# Tuning a nanobody against a sulfur carrier protein

The starting design is a 117-residue nanobody with no settled position on its target, the molybdopterin synthase sulfur carrier subunit from Pseudomonadota. Every structure and every effect described here is computed, not measured.

Target sequence: MTITVKFFASLREQVGKSEVQIESSDSLTVEQVWTKVCDNAPLPVHILMAVNKEYSKPDVLVQAGDEVAFFPPVTGG

Starting nanobody: DVQLVESGGGVVQPGGSLRLSCVASGYDISYSNTGWYRQAPGKEREKVAHIAFFGPTDYADSAKGRFTISRDESKNTVYLQMNSLRPEDTAAYYCRARFLEDMRAYWGQGTLVTVSS

Predicted starting complex, target first:
């Protein structure tokens, strides 16, 4: 089972990916998920995140079956 | 291709109810800011209800207490439940969504609602 990681808006181009699956037998923090997918690059301070379609924070734990999304600050339409 | 398709409009008597549907294709409606707008003949298009990605809803004063916007992620659909309809609600109703995928806004073609006795 996998953690699904999605990138939106300009992050898709900056990261070079729109979606990645991570296999993990243990829980990871959202920040660890970022580090794992983005080649140990630090999580930018301004980037927002969500877990299972709810706003989240870098220290929140996720596990296989969860969805993690990263996106820049966006204006609602 | 990204599309929004509205349905559910029709003719109804005052006090009646209708549920409008806005089905998205191409992008995930869960990662969008989506709203319902309406335009009566000779009037400017106005926002009726809005649902932000991940959460909050917002309503025009004319819709509060009577209309409910909601999202069904499994059907990639946003709904507008319209209760206690009045003749003043007669208009073409349009779905508009701005998707996180490309940060562009899309409009449906509209669905006509007529409230008359």
């Amino acid at each position: 089972m996998t953690i699904t990681v999605k990138f939106f808006a300009s992050l898709r181009e900056q990261v070079g990916k729109s979606e990645v699956q991570i296999e993990s037998s243990d829980s990871l923090t959202v920040e660890q998920v970022w580090t794992k997918v983005c080649d140990n690059a630090p999580l930018p301070v301004h980037i927002l995140m969500a877990v299972n379609k709810e706003y989240s924070k870098p220290d929140v734990l996720v596990q296989a079956g969860d969805e993690v999304a990263f996106f820049p600050p966006v204006t609602g339409g | 291709d990204v599309q929004l398709v509205e349905s559910g409009g029709g003719v109804v008597q005052p006090g009646g109810s209708l549920r409008l549907s806005c089905v998205a294709s191409g992008y995930d409606i869960s990662y969008s800011n989506t709203g319902w707008y309406r335009q009566a003949p000779g009037k400017e298009r106005e926002k009726v209800a809005h649902i932000a990605f991940f959460g909050p809803t917002d309503y025009a004063d004319s819709a509060k207490g009577r209309f409910t916007i909601s999202r069904d992620e499994s059907k990639n659909t946003v709904y507008l439940q319209m209760n206690s309809l009045r003749p003043e609600d007669t208009a073409a109703y349009y779905c508009r969504a701005r998707f996180l995928e490309d940060m562009r806004a899309y409009w449906g073609q509209g669905t006509l609602v007529t409230v008359s006795s």

Residues are numbered sequentially along each chain, not by an antibody scheme. Each step makes one or two changes to the current lead, the best design so far, in the nanobody's binding loops: CDR1, CDR2 and CDR3.

## Step 1: Arg98Tyr

Does Arg98Tyr improve, impair or maintain binding? It likely maintains it, as the prediction hardly moves. Whether this CDR3 position holds a positive charge or an aromatic ring, the nanobody finds no reliable placement, so there are no contacts to compare. The starting design remains the current lead.

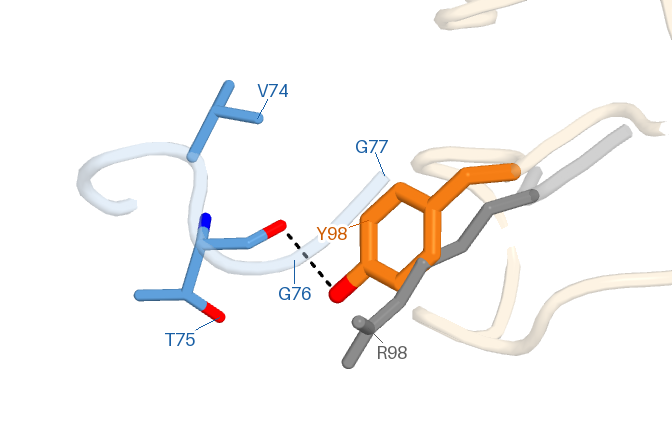
Arg98Tyr, with the old side chain in gray, the new one in orange, and target residues Val74, Thr75, Gly76 and Gly77 in blue. Only one of the repeated predictions is pictured each time, with dashes for its possible hydrogen bonds; the discussion ignores those that don't recur across predictions.

## Step 2: Asn33Ser/Arg98Ile

After Asn33Ser/Arg98Ile, does the nanobody bind more or less avidly? More avidly, the prediction suggests, and both changes are carried forward. The complex now has a defined arrangement. In CDR1, Ser33 rests against the target's Gly76 and hydrogen bonds to its backbone, while the binder's Ile98 grazes target Thr75. Both meet the target's C-terminal tail, where glycines leave the backbone accessible.

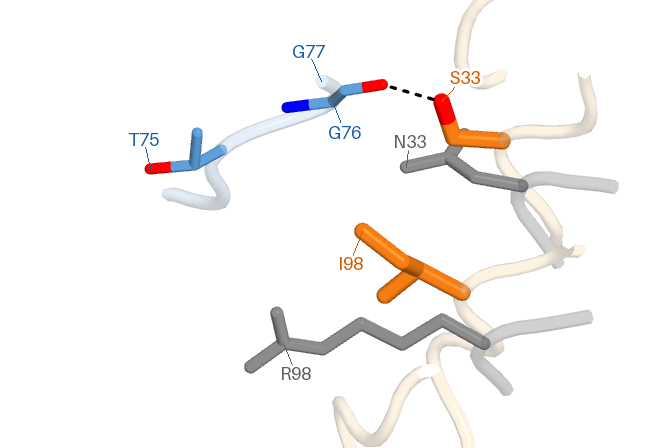
Asn33Ser/Arg98Ile beside the target's Thr75, Gly76 and Gly77.

## Step 3: Glu101His

Would ordering Glu101His give you a better binder? No, it is predicted to be worse, and the lead stands. Glu101 in CDR3 lies against the target's Phe8, and with histidine the whole placement becomes uncertain. A mostly neutral ring may be a poor substitute for a flexible acid so near the target's Arg12.

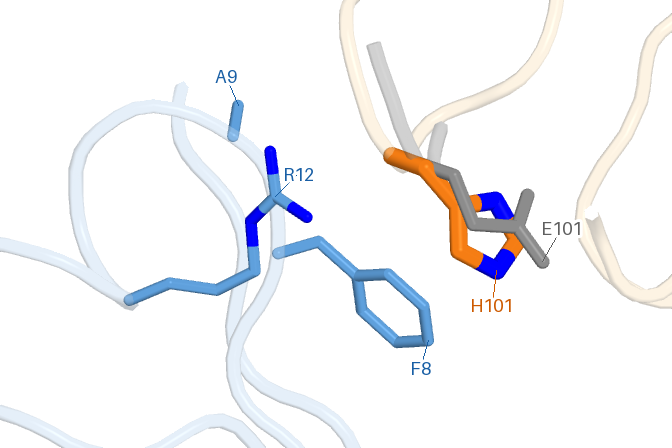
Glu101His with the target's Phe8, Ala9 and Arg12.

## Step 4: Tyr31Trp/Ser33Arg

How does Tyr31Trp/Ser33Arg compare with the current lead? Its predicted binding is worse, so it is set aside. The binder's Tyr31 sits against target Phe8, Lys53 and Ala69 and hydrogen bonds to Glu67, while its CDR1 neighbor Ser33 holds the target's tail. With both enlarged, no clear binding mode emerges. Crowding is plausible, but either change could be responsible.

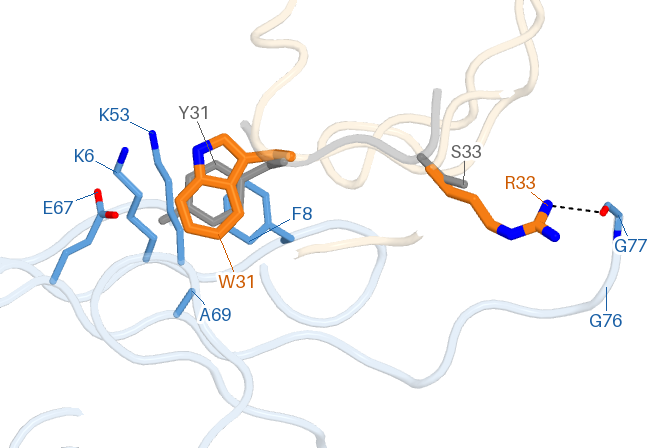
Tyr31Trp/Ser33Arg among target residues including Phe8, Lys53, Glu67, Ala69 and Gly76.

## Step 5: Ser33Asn

How does binding shift, if at all, with Ser33Asn? It is computed to shift downward, so serine stays. Restoring the original asparagine leaves the complex ill defined, where serine has a hydrogen bond to target Gly76. This helps untangle step 2: Ile98 alone does not deliver the full gain, and Ser33 contributes at this stage.

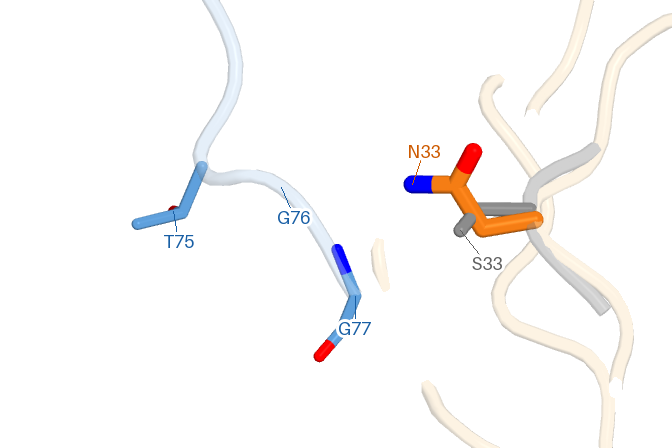
Ser33Asn next to the target's Thr75, Gly76 and Gly77.

## Step 6: Tyr31Phe

Would you keep Tyr31Phe or drop it? Drop it, since predicted binding suffers. Phenylalanine retains the ring but lacks the hydroxyl, and that is enough to unsettle the nanobody's position. The likely reason is that Tyr31 needs its hydrogen bond to the target's Glu67 as well as its ring contacts.

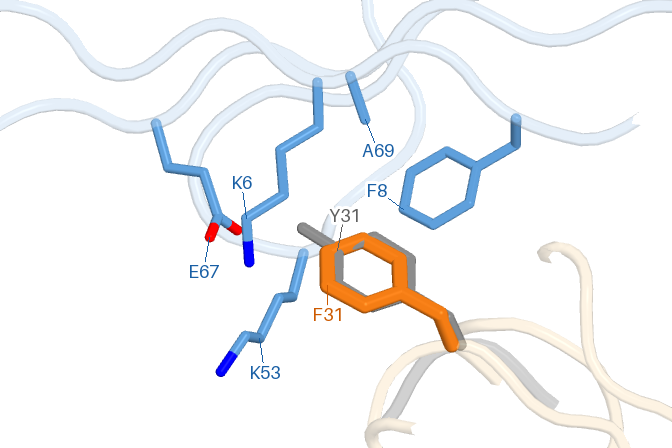
Tyr31Phe with the target's Lys6, Phe8, Lys53, Glu67 and Ala69.

## Step 7: Thr34Val/Ile98Tyr

Is Thr34Val/Ile98Tyr likely to improve, impair or maintain binding? It is expected to improve it, and becomes the current lead. Where Ile98 only brushes the tail, Tyr98 lies against target Val74 and Gly77 and hydrogen bonds to the backbone of Thr75. The binder's Met103 gains contact with target Ala9 and Pro72, although binder Ser33 and His50 lose their hydrogen bonds to target Gly76.

Position 34 in CDR1 makes no lasting contact before or after, but could help indirectly, so the credit belongs to the pair. Tyr98 brings no gain in step 1, which suggests that its value depends on the surrounding sequence.

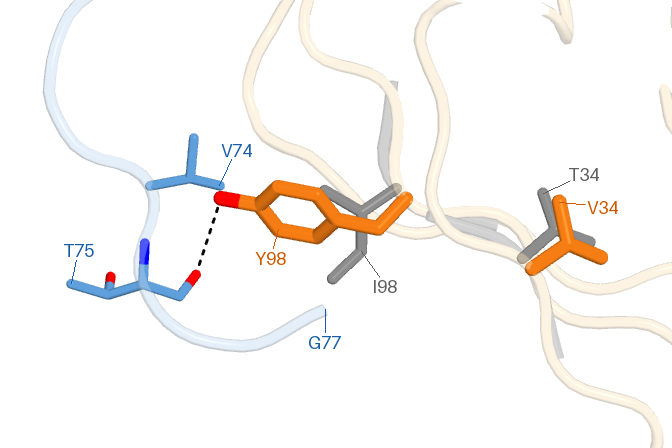
Thr34Val/Ile98Tyr with the target's Val74, Thr75 and Gly77.

## Step 8: Phe53Trp/Tyr98Phe

Does Phe53Trp/Tyr98Phe make binding more or less avid? Far less avid, by prediction, and the pair is discarded. Phe53 in CDR2 leans on the target's Tyr55 and Val74, and binder Tyr98 hydrogen bonds to the tail. The variant has no dependable fit. Extra bulk at 53, the missing hydroxyl at 98, or both could explain this.

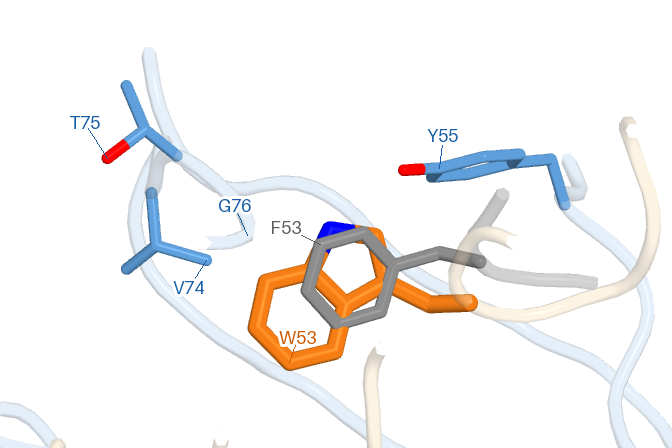
Phe53Trp beside the target's Tyr55, Val74, Thr75 and Gly76.

## Step 9: Ser30Gly

Would Ser30Gly be a better binder to order than the current lead? Yes, it is predicted to be better, and it takes over. Ser30 in CDR1 hydrogen bonds to the target's Lys53, whereas glycine scarcely reaches it. In exchange, the binder's Asp28 forms a salt bridge with that lysine, and framework residue Glu73 comes to rest against it. Removing the side chain may give these acids the room or flexibility to approach.

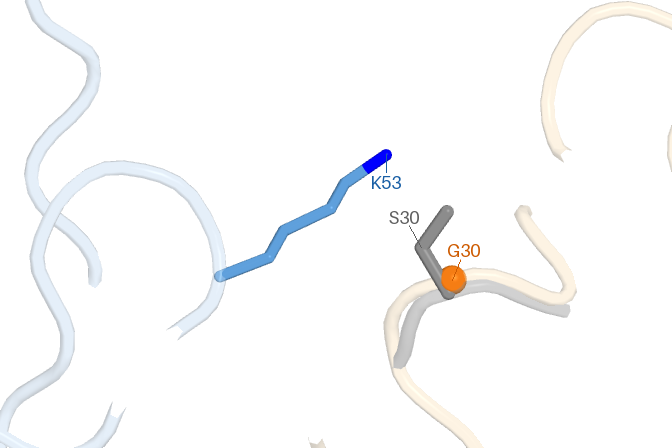
Ser30Gly next to the target's Lys53.

## Step 10: Tyr31Ala/Phe54Val

Following Tyr31Ala/Phe54Val, how does the nanobody measure up to the current lead? It is modelled to bind far worse, so neither change survives. Phe54 in CDR2 covers target Ala50, Lys53, Glu54, Tyr55 and Phe71, adjoining the patch under binder Tyr31. With both rings removed, the nanobody has no convincing seat, probably because the small replacements cannot span that surface.

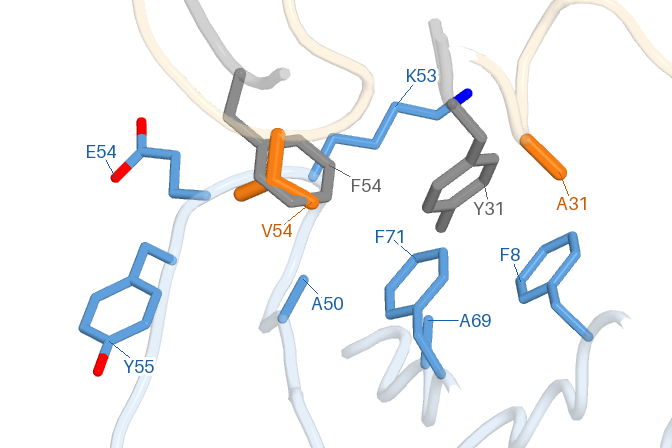
Tyr31Ala/Phe54Val with the target's Phe8, Ala50, Lys53, Glu54, Tyr55, Ala69 and Phe71.

## Step 11: Tyr31Glu/Leu100Tyr

Which way, if any, does Tyr31Glu/Leu100Tyr shift binding? Sharply downward in the prediction, leaving the lead as it is. Leu100 in CDR3 nestles against the target's Phe8 and Phe71, and tyrosine may be too large there. Glutamate at binder position 31 gives up the ring and could repel target Glu67. The variant cannot be placed reliably, so both explanations are inferences.

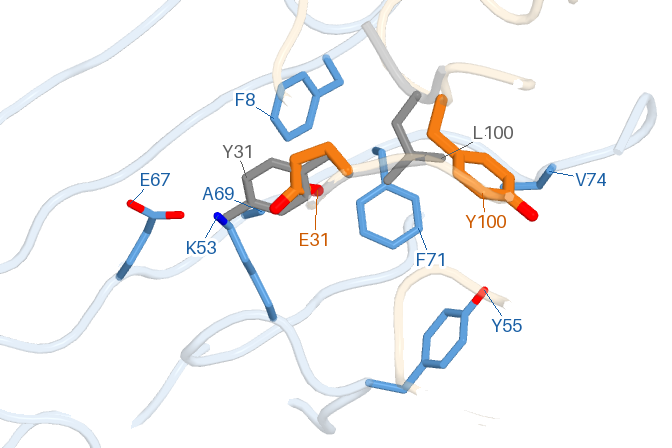
Tyr31Glu/Leu100Tyr laid onto the earlier design's pose, with target residues including Phe8, Lys53, Glu67 and Phe71.

## Step 12: Gly30Gln/Phe53Thr

Is Gly30Gln/Phe53Thr one to keep or to drop? Drop it, because expected binding suffers badly. Glutamine puts a long side chain where Gly30 just skims the target's Lys53, and threonine removes the ring that meets target Tyr55 and Val74. Either might account for the loss of a well-defined complex.

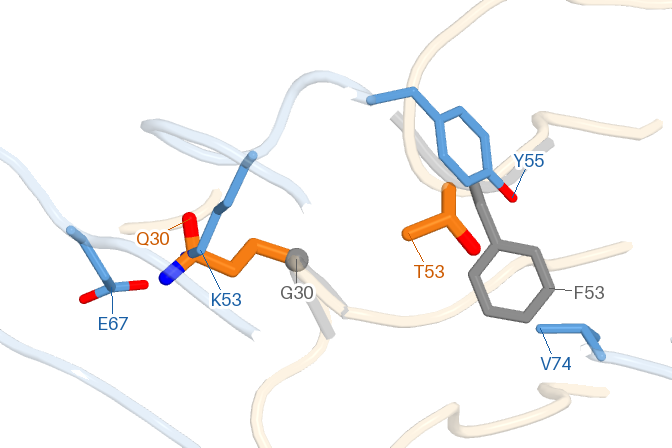
Gly30Gln/Phe53Thr laid onto the earlier design's pose, with the target's Lys53, Tyr55, Glu67 and Val74.

## Step 13: Phe54Asp/Met103Phe

Would you expect Phe54Asp/Met103Phe to improve, impair or maintain binding? The prediction is that it impairs it, so the lead holds. In CDR3, Phe103 keeps methionine's contacts with target Ala9, Pro72 and Val74 and adds Pro73. Binder Asp54, however, retains only target Tyr55 from the broad patch that phenylalanine covers.

Elsewhere, binder Phe53 trades target Val74 for Lys53, binder Glu73 leaves that lysine, and binder Glu101 loses a salt bridge to target Arg12. The shrunken footprint at 54 is a plausible cause, though neither change is tested alone.

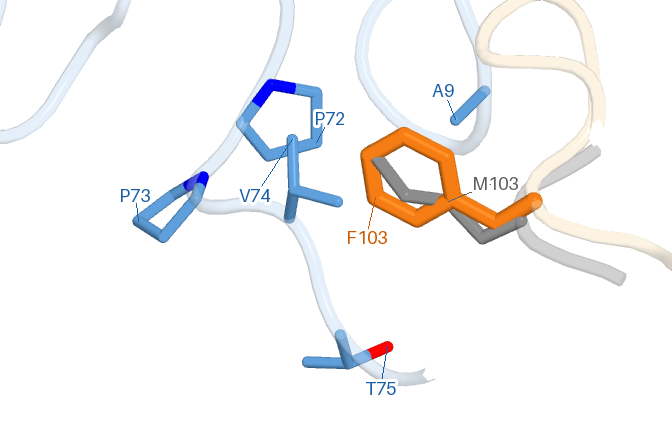
Met103Phe with the target's Ala9, Pro72, Pro73, Val74 and Thr75.

## Step 14: Asp28Leu/Leu100Pro

With Asp28Leu/Leu100Pro, is the target held more or less avidly? Much less avidly, as modelled, and both changes are left behind. No trustworthy arrangement remains. Leucine cannot replace Asp28's salt bridge to target Lys53, while proline may bend CDR3 and withdraw it from the target's Phe8 and Phe71.

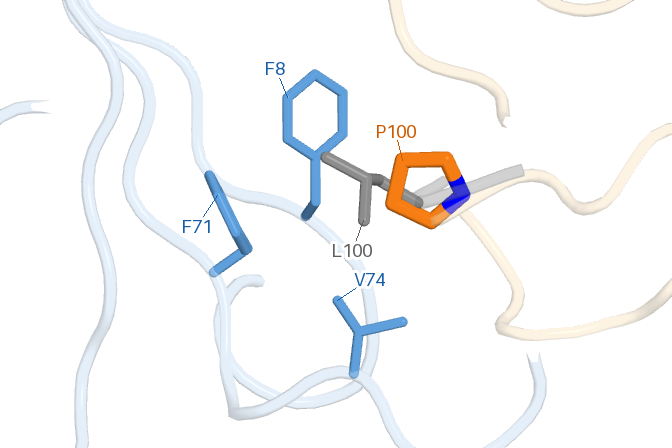
Leu100Pro laid onto the earlier design's pose, with the target's Phe8, Phe71 and Val74.

## Step 15: Phe53His

Would ordering Phe53His get you a better binder than you have now? Yes, according to the prediction, and it becomes the current lead. His53 touches the target's Tyr55 and Val74 more lightly than phenylalanine does, but binder Tyr98 now presses against target Thr75, and binder Leu100 reaches Val74.

There are apparent costs: binder Glu101 loses its salt bridge to target Arg12, and binder Asp28 approaches the like-charged target Glu67. A smaller ring may let CDR3 settle closer, but the contacts do not fully explain the gain.

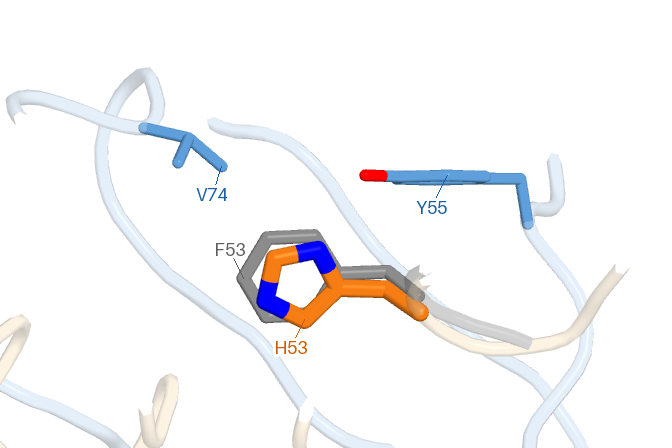
Phe53His beside the target's Tyr55 and Val74.

## Step 16: His53Leu/Arg104Gly

Where does His53Leu/Arg104Gly stand against the current lead? Its computed binding is far worse, and it goes no further. Binder Leu53 meets target Phe71 in place of Tyr55 and Val74. Binder Tyr98 loses both its hydrogen bond and its close fit to target Thr75, although binder Asp28 is no longer near target Glu67. Position 104 has no persistent contact either way, but glycine there could loosen CDR3.

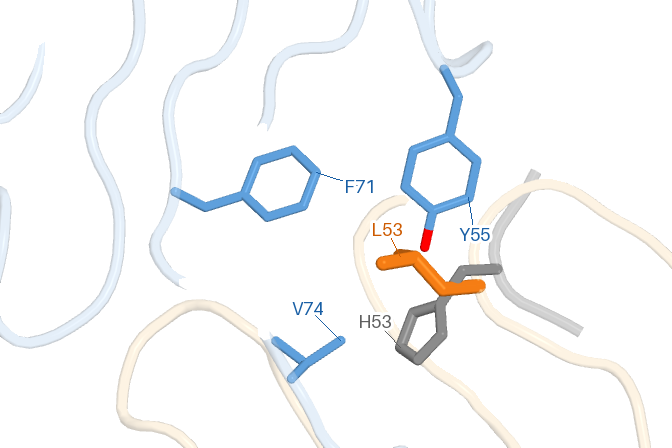
His53Leu with the target's Tyr55, Phe71 and Val74.

## Step 17: Ser33Asp

Does Ser33Asp shift binding, and in which direction? Predicted binding shifts upward, and the change is kept. By now Ser33 has no steady contact with the target, and neither does aspartate. Instead, binder His53 closes on target Tyr55 and hydrogen bonds to it, while binder Met103 loses a contact with target Phe71.

The effect appears indirect. The similarly sized asparagine fares worse in step 5, so charge or the altered surroundings probably matter more than size.

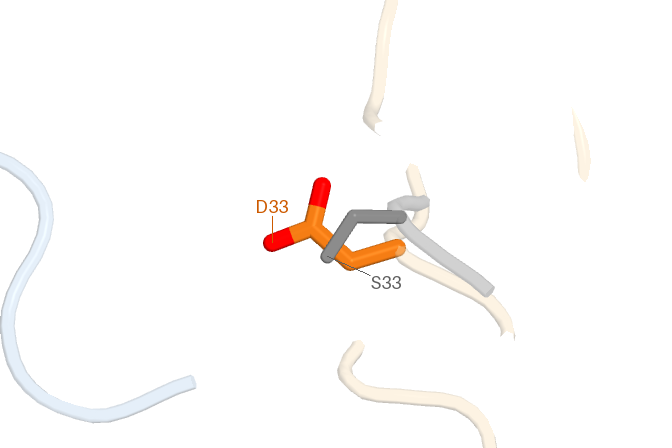
Ser33Asp, with no target residue close enough to be drawn.

## Step 18: Asp28Ala/Leu100Gln

Should Asp28Ala/Leu100Gln be kept or dropped? Dropped, as modelled binding falls steeply. The nanobody no longer settles in a clear position. Alanine removes the charge that pairs with target Lys53, and glutamine brings a polar amide to the hydrophobic patch of target Phe8, Phe71 and Val74. As in step 14, the two effects cannot be separated.

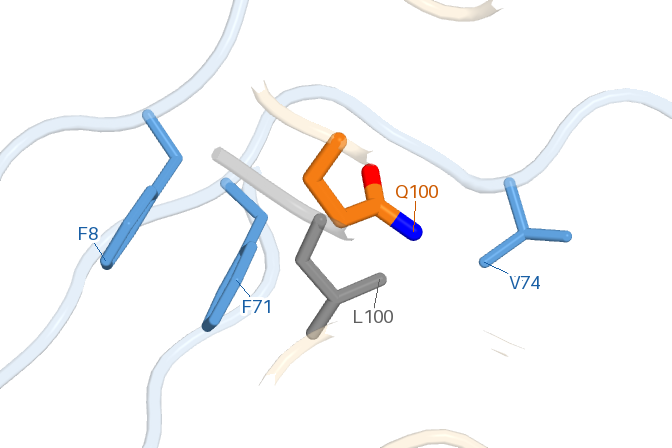
Leu100Gln with the target's Phe8, Phe71 and Val74.

## Step 19: Phe54Tyr/Leu100Phe

Will Phe54Tyr/Leu100Phe improve, impair or maintain binding? It is predicted to impair it severely, and the lead is unchanged. Both swaps look conservative, yet the binding mode becomes uncertain. Binder Phe54 and Leu100 each touch the target's Phe71, so there may be little room around that ring for an added hydroxyl or a bulkier side chain.

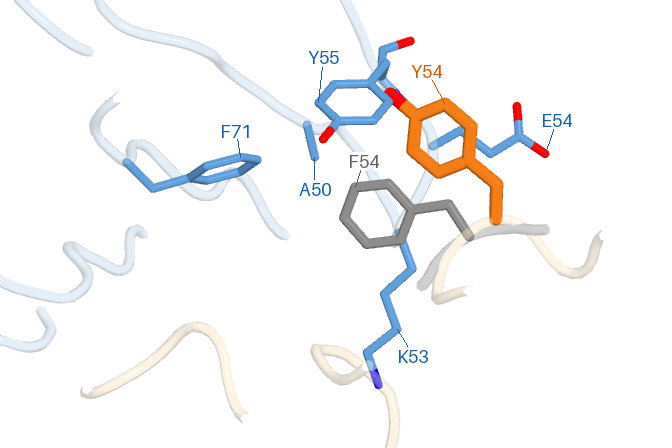
Phe54Tyr laid onto the earlier design's pose, with the target's Ala50, Lys53, Glu54, Tyr55 and Phe71.

## The resulting design

The best design is the lead from step 17, which carries Ser30Gly/Asn33Asp/Thr34Val/Phe53His/Arg98Tyr. It is predicted to bind far better than the start, with a confidently modelled interface.

Final nanobody: DVQLVESGGGVVQPGGSLRLSCVASGYDIGYSDVGWYRQAPGKEREKVAHIAHFGPTDYADSAKGRFTISRDESKNTVYLQMNSLRPEDTAAYYCRAYFLEDMRAYWGQGTLVTVSS

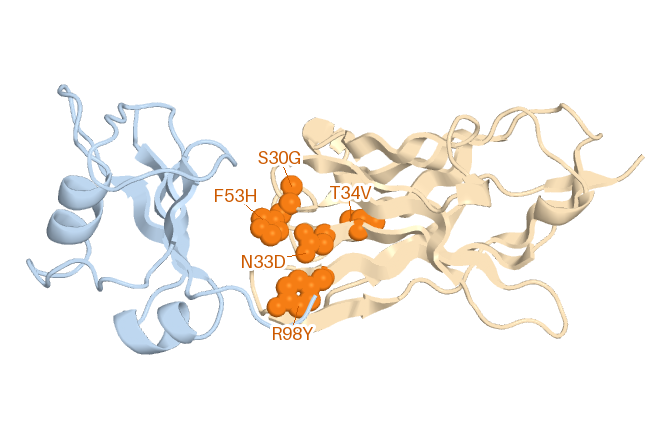
The whole final complex, with the target in pale blue, the binder in pale orange and side chains that differ from the start as orange spheres.

## What this target wants from a binder

The predictions favor close-fitting hydrophobic cover for the target surface around Phe8, Tyr55 and Phe71. On the binder, that means phenylalanine at 54, leucine at 100 and tyrosine at 31, whose hydroxyl can reach target Glu67. In CDR3, Glu101 lies against target Phe8 and makes backbone hydrogen bonds with Ala9 and Arg12, while binder Met103 covers target Ala9, Pro72 and Val74.

Around this core, they favor polar partners. Binder Tyr98 runs along the target's tail and hydrogen bonds to the Thr75 backbone, and binder Arg96 bonds to the backbone of target Gly77. The target's Lys53 pairs with the binder's acidic Asp28 and Glu73, apparently helped by glycine at 30. Histidine at binder position 53 hydrogen bonds to target Tyr55 once aspartate occupies 33.

The predictions argue against removing the hydroxyl of binder Tyr31, placing histidine at 101 or restoring asparagine at 33. Every variant that replaces binder Asp28, Phe54 or Leu100, or puts tryptophan, threonine or leucine at 53, also does worse. Those changes all come in pairs, so the case against each one alone is less certain.